The target was pyridoxal 5'-phosphate synthase subunit PdxT, from bacteria.

Target sequence: MAPKTIGILALQGDFEAHRKALERAGGRAVEVRTALELAGVDALVLPGGETTTMLKLLREEGLFEPLRQFGERRPIFGTCAGAILLASRVTHPQQESLGLMDIDVERNAYGRQLDSHVTHLEAEGGPLEAVFIRAPIIRRAGSEVRVLASYNGDPVWVEQGIHMAATFHPELTADARVHKLFLDKIK

Starting minibinder, 69 residues: QKSLEEELRELKEEFVKIVKKNPEFDFQEALREFARRFPDRLKRLSAIVTFFLVAELRELFEEIEAERQ

Co-folded model of the target and the binder:
Amino acid sequence: MAPKTIGILALQGDFEAHRKALERAGGRAVEVRTALELAGVDALVLPGGETTTMLKLLREEGLFEPLRQFGERRPIFGTCAGAILLASRVTHPQQESLGLMDIDVERNAYGRQLDSHVTHLEAEGGPLEAVFIRAPIIRRAGSEVRVLASYNGDPVWVEQGIHMAATFHPELTADARVHKLFLDKIK
Amino acid sequence: QKSLEEELRELKEEFVKIVKKNPEFDFQEALREFARRFPDRLKRLSAIVTFFLVAELRELFEEIEAERQ
């Protein structure tokens, strides 16, 4: 079987860190900047960054609707800003999103407290190191959303169907569990 | 003057030719060669039309590969 190809949206965010994390987990990663490239991959990572800028870039490239259509059939993993984009509802401030996961996400919840924060989460397979950088907060998860990890009572790692989201940056640690779980969603 | 439907049909035919001529190509290699050969024609398509075209190209690729067994 040919290896599965995971796209990393390369309009903003840390492509190289996600590429390395996917390769450690056994995946082949490519940059995605166009609709042709998007339609050609088996799954997509939405990296961190700034969501207002990312939405602007998506619209300029004509990618917002293609990305929504991609998510109807193929897995998307969003980290930090990417998790905001997957949400069904975004607040503080209100912002358009893809609506692919039944989660409500508060954007600028943490201000100064989240300049840089490293902790360990309780997760299947043992403690998971998690790096939070200006992280959003998942305020609500719908009944079809499975919570894989929480921090201070808030979901921080979730999945729904083929999609996955984390409010932290698993690509900044050596633990491959998060990216391996994502690869397992690819048929 | 060529309709969008006819242009898309011709592009699919060209993709099929690439796949049949290069049996060692996986889908990514075939798509990359396709994009290399037809940049101006693909540029005329909107992003959403390009997305759906490529989704159909994947189905065509899979059909050809299945026939080869």

All structures and outcomes here were computed, and none was checked by experiment.

## Variant 1: D26E/V54D

In the starting design, the first reference, binder loop residue D26 formed a salt bridge with target R28, and V54 in helix 4 rested on target L36 and A39. D26E/V54D was a large downgrade to predicted binding and was dropped. No reliable pose emerged. Burying a carboxylate against nonpolar side chains was a plausible cause, though neither mutation was tested alone.

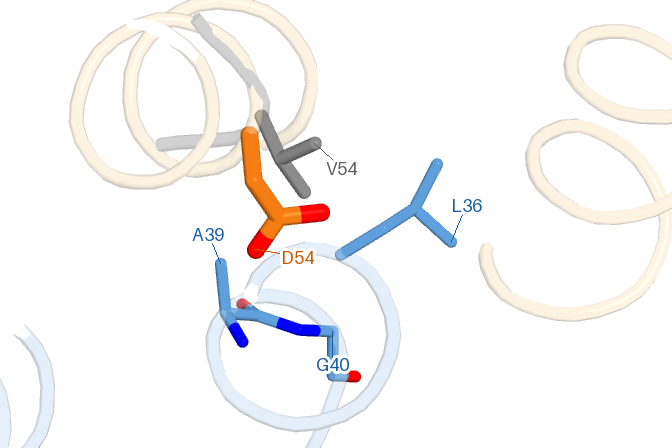
V54D laid onto the reference pose, with the old side chain in gray, the new one in orange, and target L36, A39 and G40 in blue. Each close-up shows one of several predicted models, with close polar atoms joined by dashes; the description keeps to bonds found in a majority of the models.

## Variant 2: F25L/T50I

Binder loop residue F25 had no stable target contact, while T50 in helix 4 lay against target L36. As far as predicted binding went, F25L/T50I was beneficial, and it became the reference. L25 stayed out of the interface, and I50 touched target A35 as well as L36. Isoleucine probably suited this nonpolar patch better than threonine with its hydroxyl, although L25 may also have contributed.

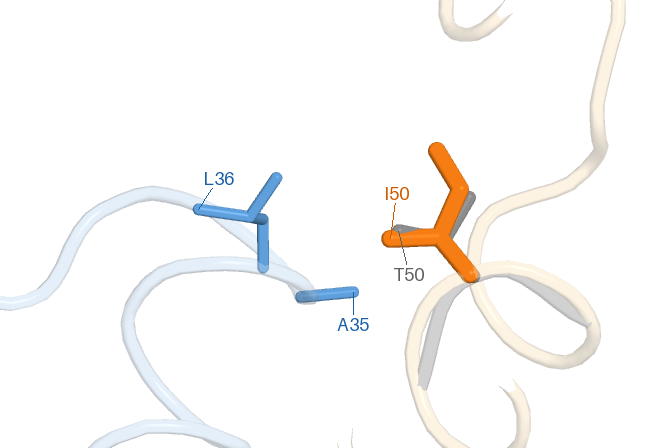
T50I beside target A35 and L36.

## Variant 3: F51W/V54M

In binder helix 4, F51 nestled among target L38, A39, P66, Q69 and F70, and V54 met target L36 and A39. Predicted affinity for F51W/V54M fell sharply, so the reference stood. The binder could not be placed with confidence. Both replacements were larger and may have overfilled a snug site.

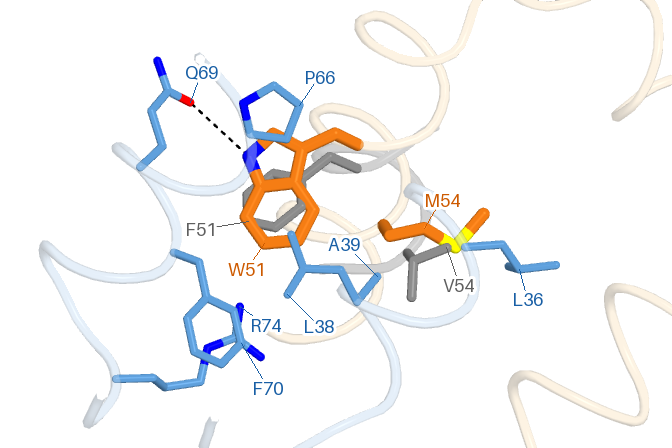
F51W/V54M with target L36, L38, A39, P66, Q69, F70 and R74.

## Variant 4: F51H/R58F

Binder F51 occupied the site around target L38 and F70. Further along helix 4, R58 hydrogen-bonded to the backbone of target G40 and V41, paired with D42, and lay against the like-charged R74. Per the model, F51H/R58F probably lowered affinity greatly, and it was discarded. The pose was uncertain. Histidine may have been too polar for its site, and phenylalanine could not supply arginine's polar bonds.

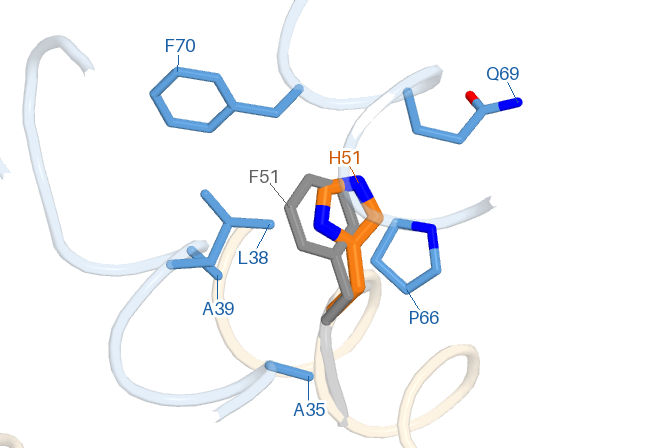
F51H laid onto the reference pose, near target L38, A39, P66, Q69 and F70.

## Variant 5: A47P/L57M

In binder helix 4, A47 touched target G62, and L57 had no lasting contact. A47P/L57M amounted to an upgrade in predicted binding and became the reference. P47 still met G62, M57 remained uninvolved, and binder I50 lost its contact with target A35. The contacts did not explain the gain, though proline might have stiffened the start of the helix.

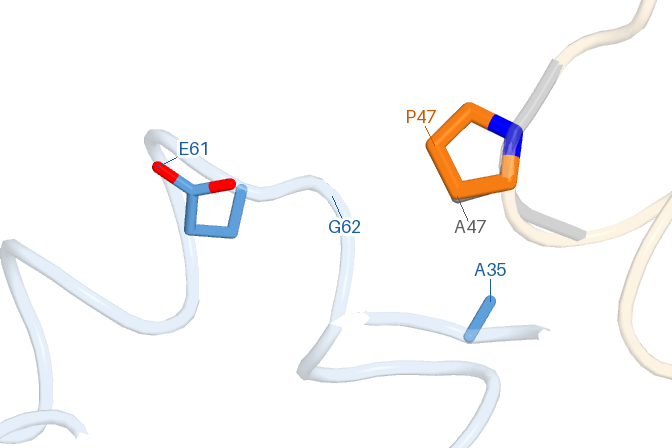
A47P near target A35, E61 and G62.

## Variant 6: Q1S/E13R

Neither binder Q1, at the N-terminus, nor E13, in helix 1, engaged the target consistently. For predicted binding, Q1S/E13R was roughly neutral, and the reference was kept. S1 and R13 found no steady partners either, which probably explained why even a charge reversal mattered so little.

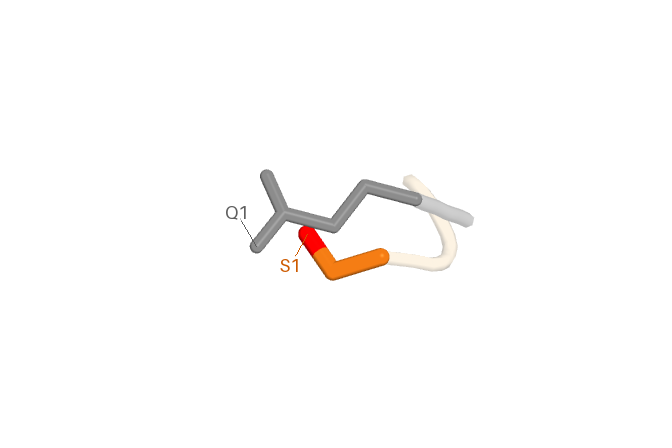
Q1S, with no target residue close enough to draw.

## Variant 7: Q28T/R58E

Binder Q28 in helix 2 touched target T5 and hydrogen-bonded to the G40 backbone. Binder R58 bonded to the backbone of target A39, G40 and V41 and paired with D42, beside R74. Predicted affinity for Q28T/R58E dropped steeply, and the reference held. No dependable pose was found. Glutamate could not donate arginine's hydrogen bonds and probably repelled D42, while threonine may have been too short to reach G40.

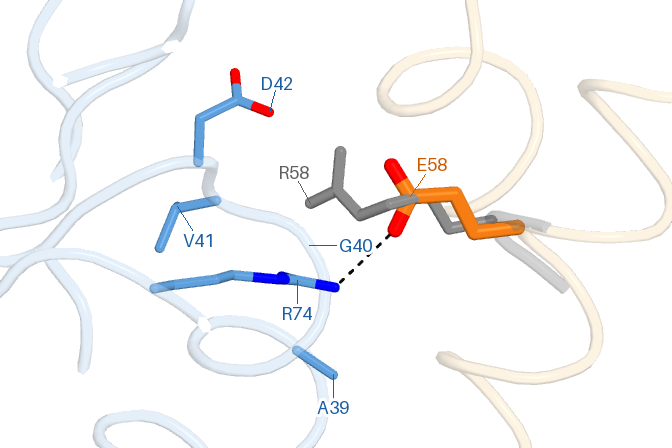
R58E with target A39, G40, V41, D42 and R74.

## Variant 8: Q28D/R58H

The same binder residues were mutated: Q28, which met target T5 and G40, and R58, which gripped target A39 through D42. According to the model, Q28D/R58H probably weakened binding severely, and it was set aside. The complex was too uncertain to read for contacts. Both side chains were shorter, and aspartate lacked a donor, so the bonds to the target backbone were likely hard to maintain.

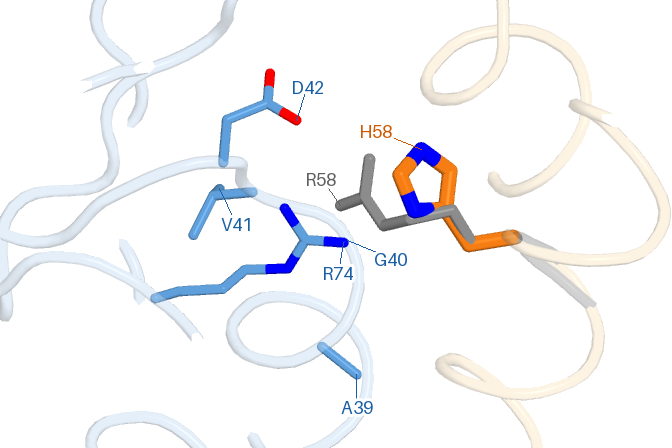
R58H laid onto the reference pose, near target A39, G40, V41, D42 and R74.

## Variant 9: L45F/A55V

Binder loop residue L45 had no steady target partner, and A55 in helix 4 only grazed target A39. L45F/A55V counted as an upgrade to predicted binding and became the reference. F45 gained no stable contact, V55 still just brushed A39, and binder R58 lost its hydrogen bond to the A39 backbone. These contacts left the improvement unexplained. Better packing within the binder was one possibility.

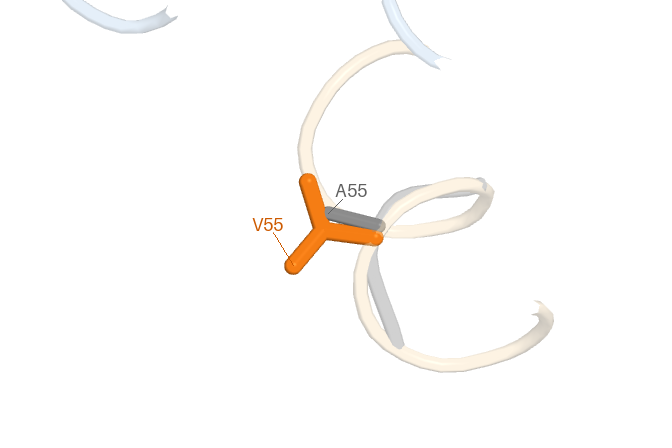
A55V, with no target residue near enough to show.

## Variant 10: L31I/L42W

Binder L31 in helix 2 leaned on target L36, which binder L42 in helix 3 scarcely reached. In terms of predicted binding, L31I/L42W was detrimental, and it was not kept. Both I31 and W42 pressed against L36, so no lost contact accounted for the decline. The bulky indole or the β-branched isoleucine may have strained the local packing.

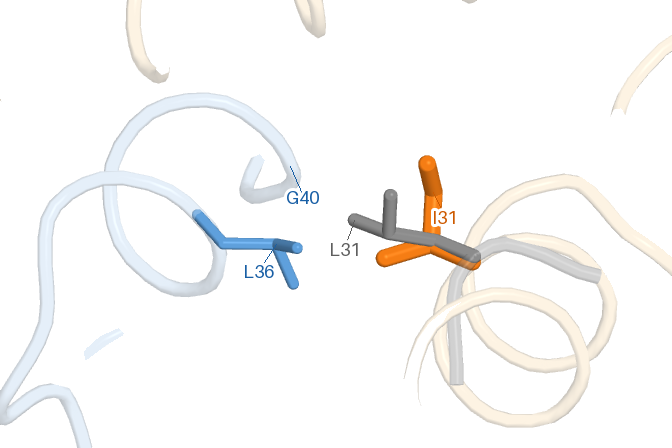
L31I beside target L36 and G40.

## Variant 11: F51T/R58V

Binder F51 filled the site around target L38, P66 and F70, while binder R58 bonded to target G40, V41 and D42. Predicted affinity for F51T/R58V went far down, leaving the reference unchanged. No trustworthy pose resulted. Threonine probably left the aromatic site underfilled, and valine offered neither a charge nor side-chain hydrogen bonds.

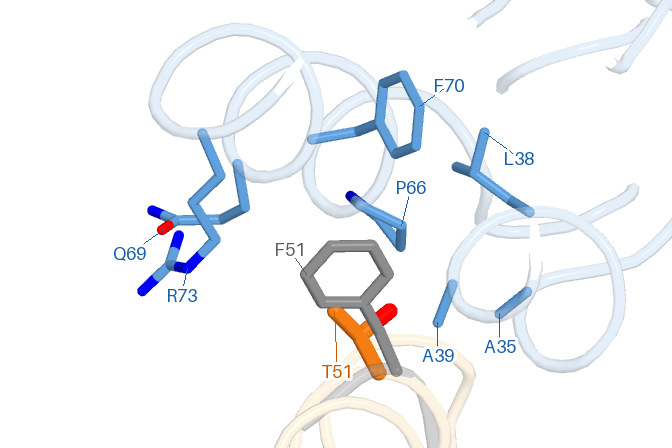
F51T laid onto the reference pose, near target L38, A39, P66, Q69 and F70.

## Variant 12: L31F/I48K

Binder L31 contacted target L36, and I48 in helix 4 lay across target E65 and P66. Per the model, L31F/I48K probably cut affinity heavily, and it was dropped. The binder's placement was unresolved. Lysine might in principle have paired with E65, but the position may have depended more on nonpolar packing. Alternatively, F31 may have crowded L36.

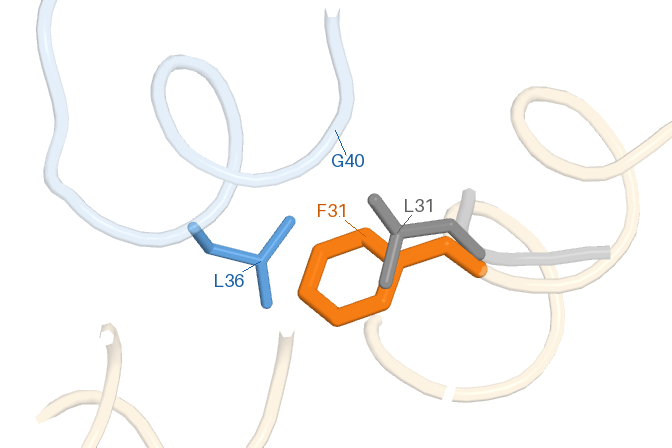
L31F laid onto the reference pose, beside target L36 and G40.

## Variant 13: L31F/F51M

Binder L31 sat on target L36, and the ring of binder F51 lay among target L38, A39, P66, Q69 and F70. L31F/F51M was a major downgrade to predicted binding, so the reference stayed. No convincing pose formed. Flexible methionine may have been a poor substitute for a flat ring, but L31F, shared with variant 12, could also have been responsible.

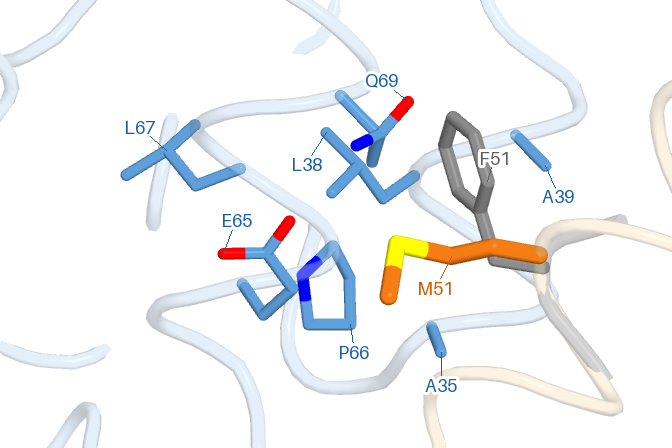
F51M laid onto the reference pose, near target L38, A39, E65, P66 and Q69.

## Variant 14: E29D/R58Q

Binder E29 in helix 2 had no regular target contact, while R58 bonded to target G40, V41 and D42 next to R74. As far as modelled binding went, E29D/R58Q was detrimental and was not carried forward. D29 lightly touched target R28. Q58 hydrogen-bonded to target R74, but the backbone bonds and salt bridge were gone. Those interactions apparently outweighed any relief from having two arginines close together.

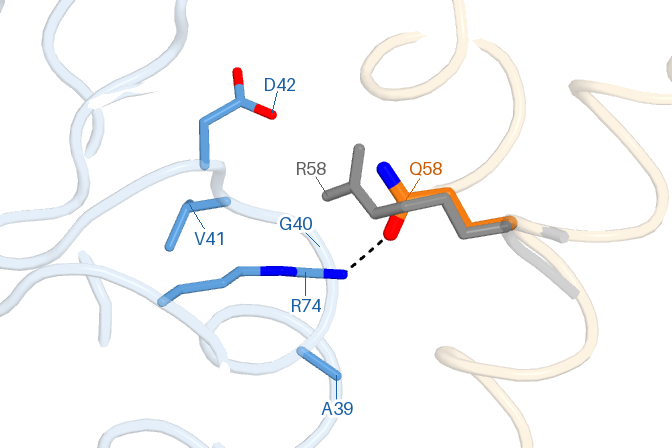
R58Q with target A39, G40, V41, D42 and R74.

## Variant 15: P47I/I48L

Binder P47 rested on target G62, and binder I48 on target E65 and P66. Predicted affinity for P47I/I48L plunged, and the reference was retained. No pose was reliable enough to interpret. Both positions stayed nonpolar, which suggested that side-chain shape or backbone geometry mattered at this end of helix 4.

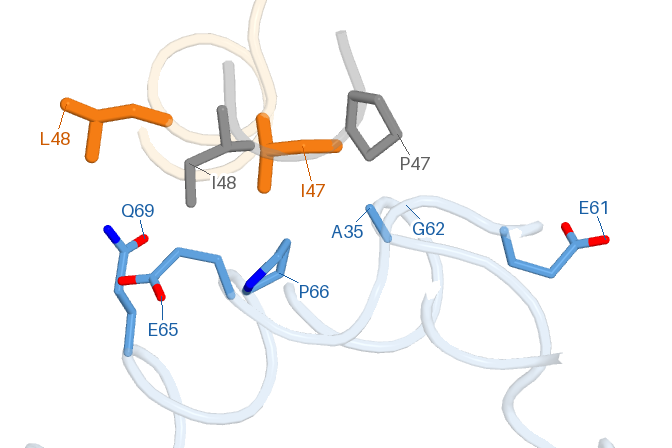
P47I/I48L with target A35, E61, G62, E65, P66 and Q69.

## Variant 16: F27T/F51W

Binder F27 in helix 2 covered target G40, and binder F51 sat in the site around target L38 and F70. By the model's estimate, F27T/F51W probably lowered affinity by a wide margin, and it was discarded. As in variant 3, which also carried F51W, the pose was undetermined. Tryptophan may have been too large, though removing the ring over G40 could also have hurt.

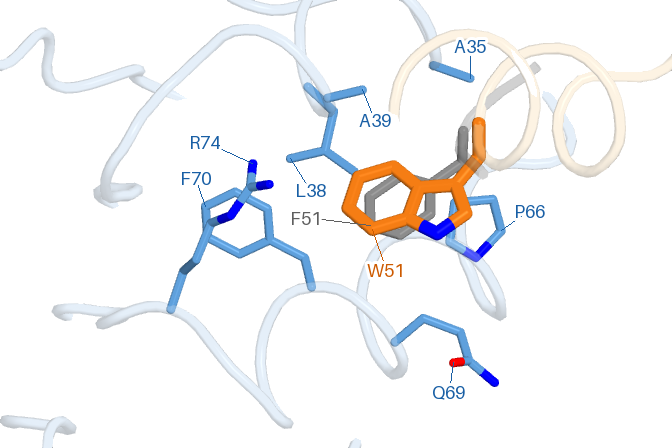
F51W near target L38, A39, P66, Q69 and F70.

## Final design

Variant 9 was the best overall. It carried F25L/L45F/A47P/T50I/A55V/L57M and had a confidently modelled interface, with predicted binding far better than at the start.

Final sequence: QKSLEEELRELKEEFVKIVKKNPELDFQEALREFARRFPDRLKRFSPIVIFFLVVEMRELFEEIEAERQ

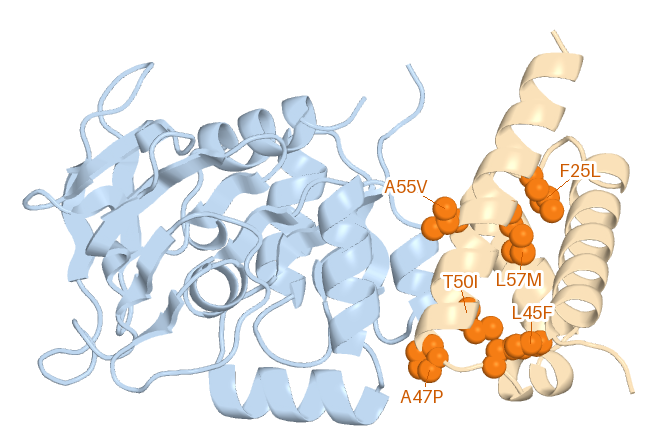
The whole final complex, with the target in pale blue, the binder in pale orange, and side chains that differ from the start as orange spheres.

The predictions favored an interface built on binder helix 4, with phenylalanine at 51 among target L38, A39, P66, Q69 and F70, and arginine at 58 reaching target D42 and the backbone of G40 and V41. Every variant that replaced either fared worse, though always with a second mutation present.

Around these, the favored binder had nonpolar side chains: P47 on target G62, I48 on target E65 and P66, F52 on target Q69, and L31, A35, I50 and V54 around target L36. It also kept acidic D26 opposite target R28, with aromatic F27 and the amide of Q28 at target G40. The gains came from paired nonpolar substitutions at or beyond the edge of the interface, mostly without new contacts.

With the caveat that no mutation was isolated, the predictions argued against charge at binder positions 48 and 54, reshaping 31 or the 47–48 pair, a larger, smaller or more polar residue at 51, and giving up the long hydrogen-bond donors at 28 and 58.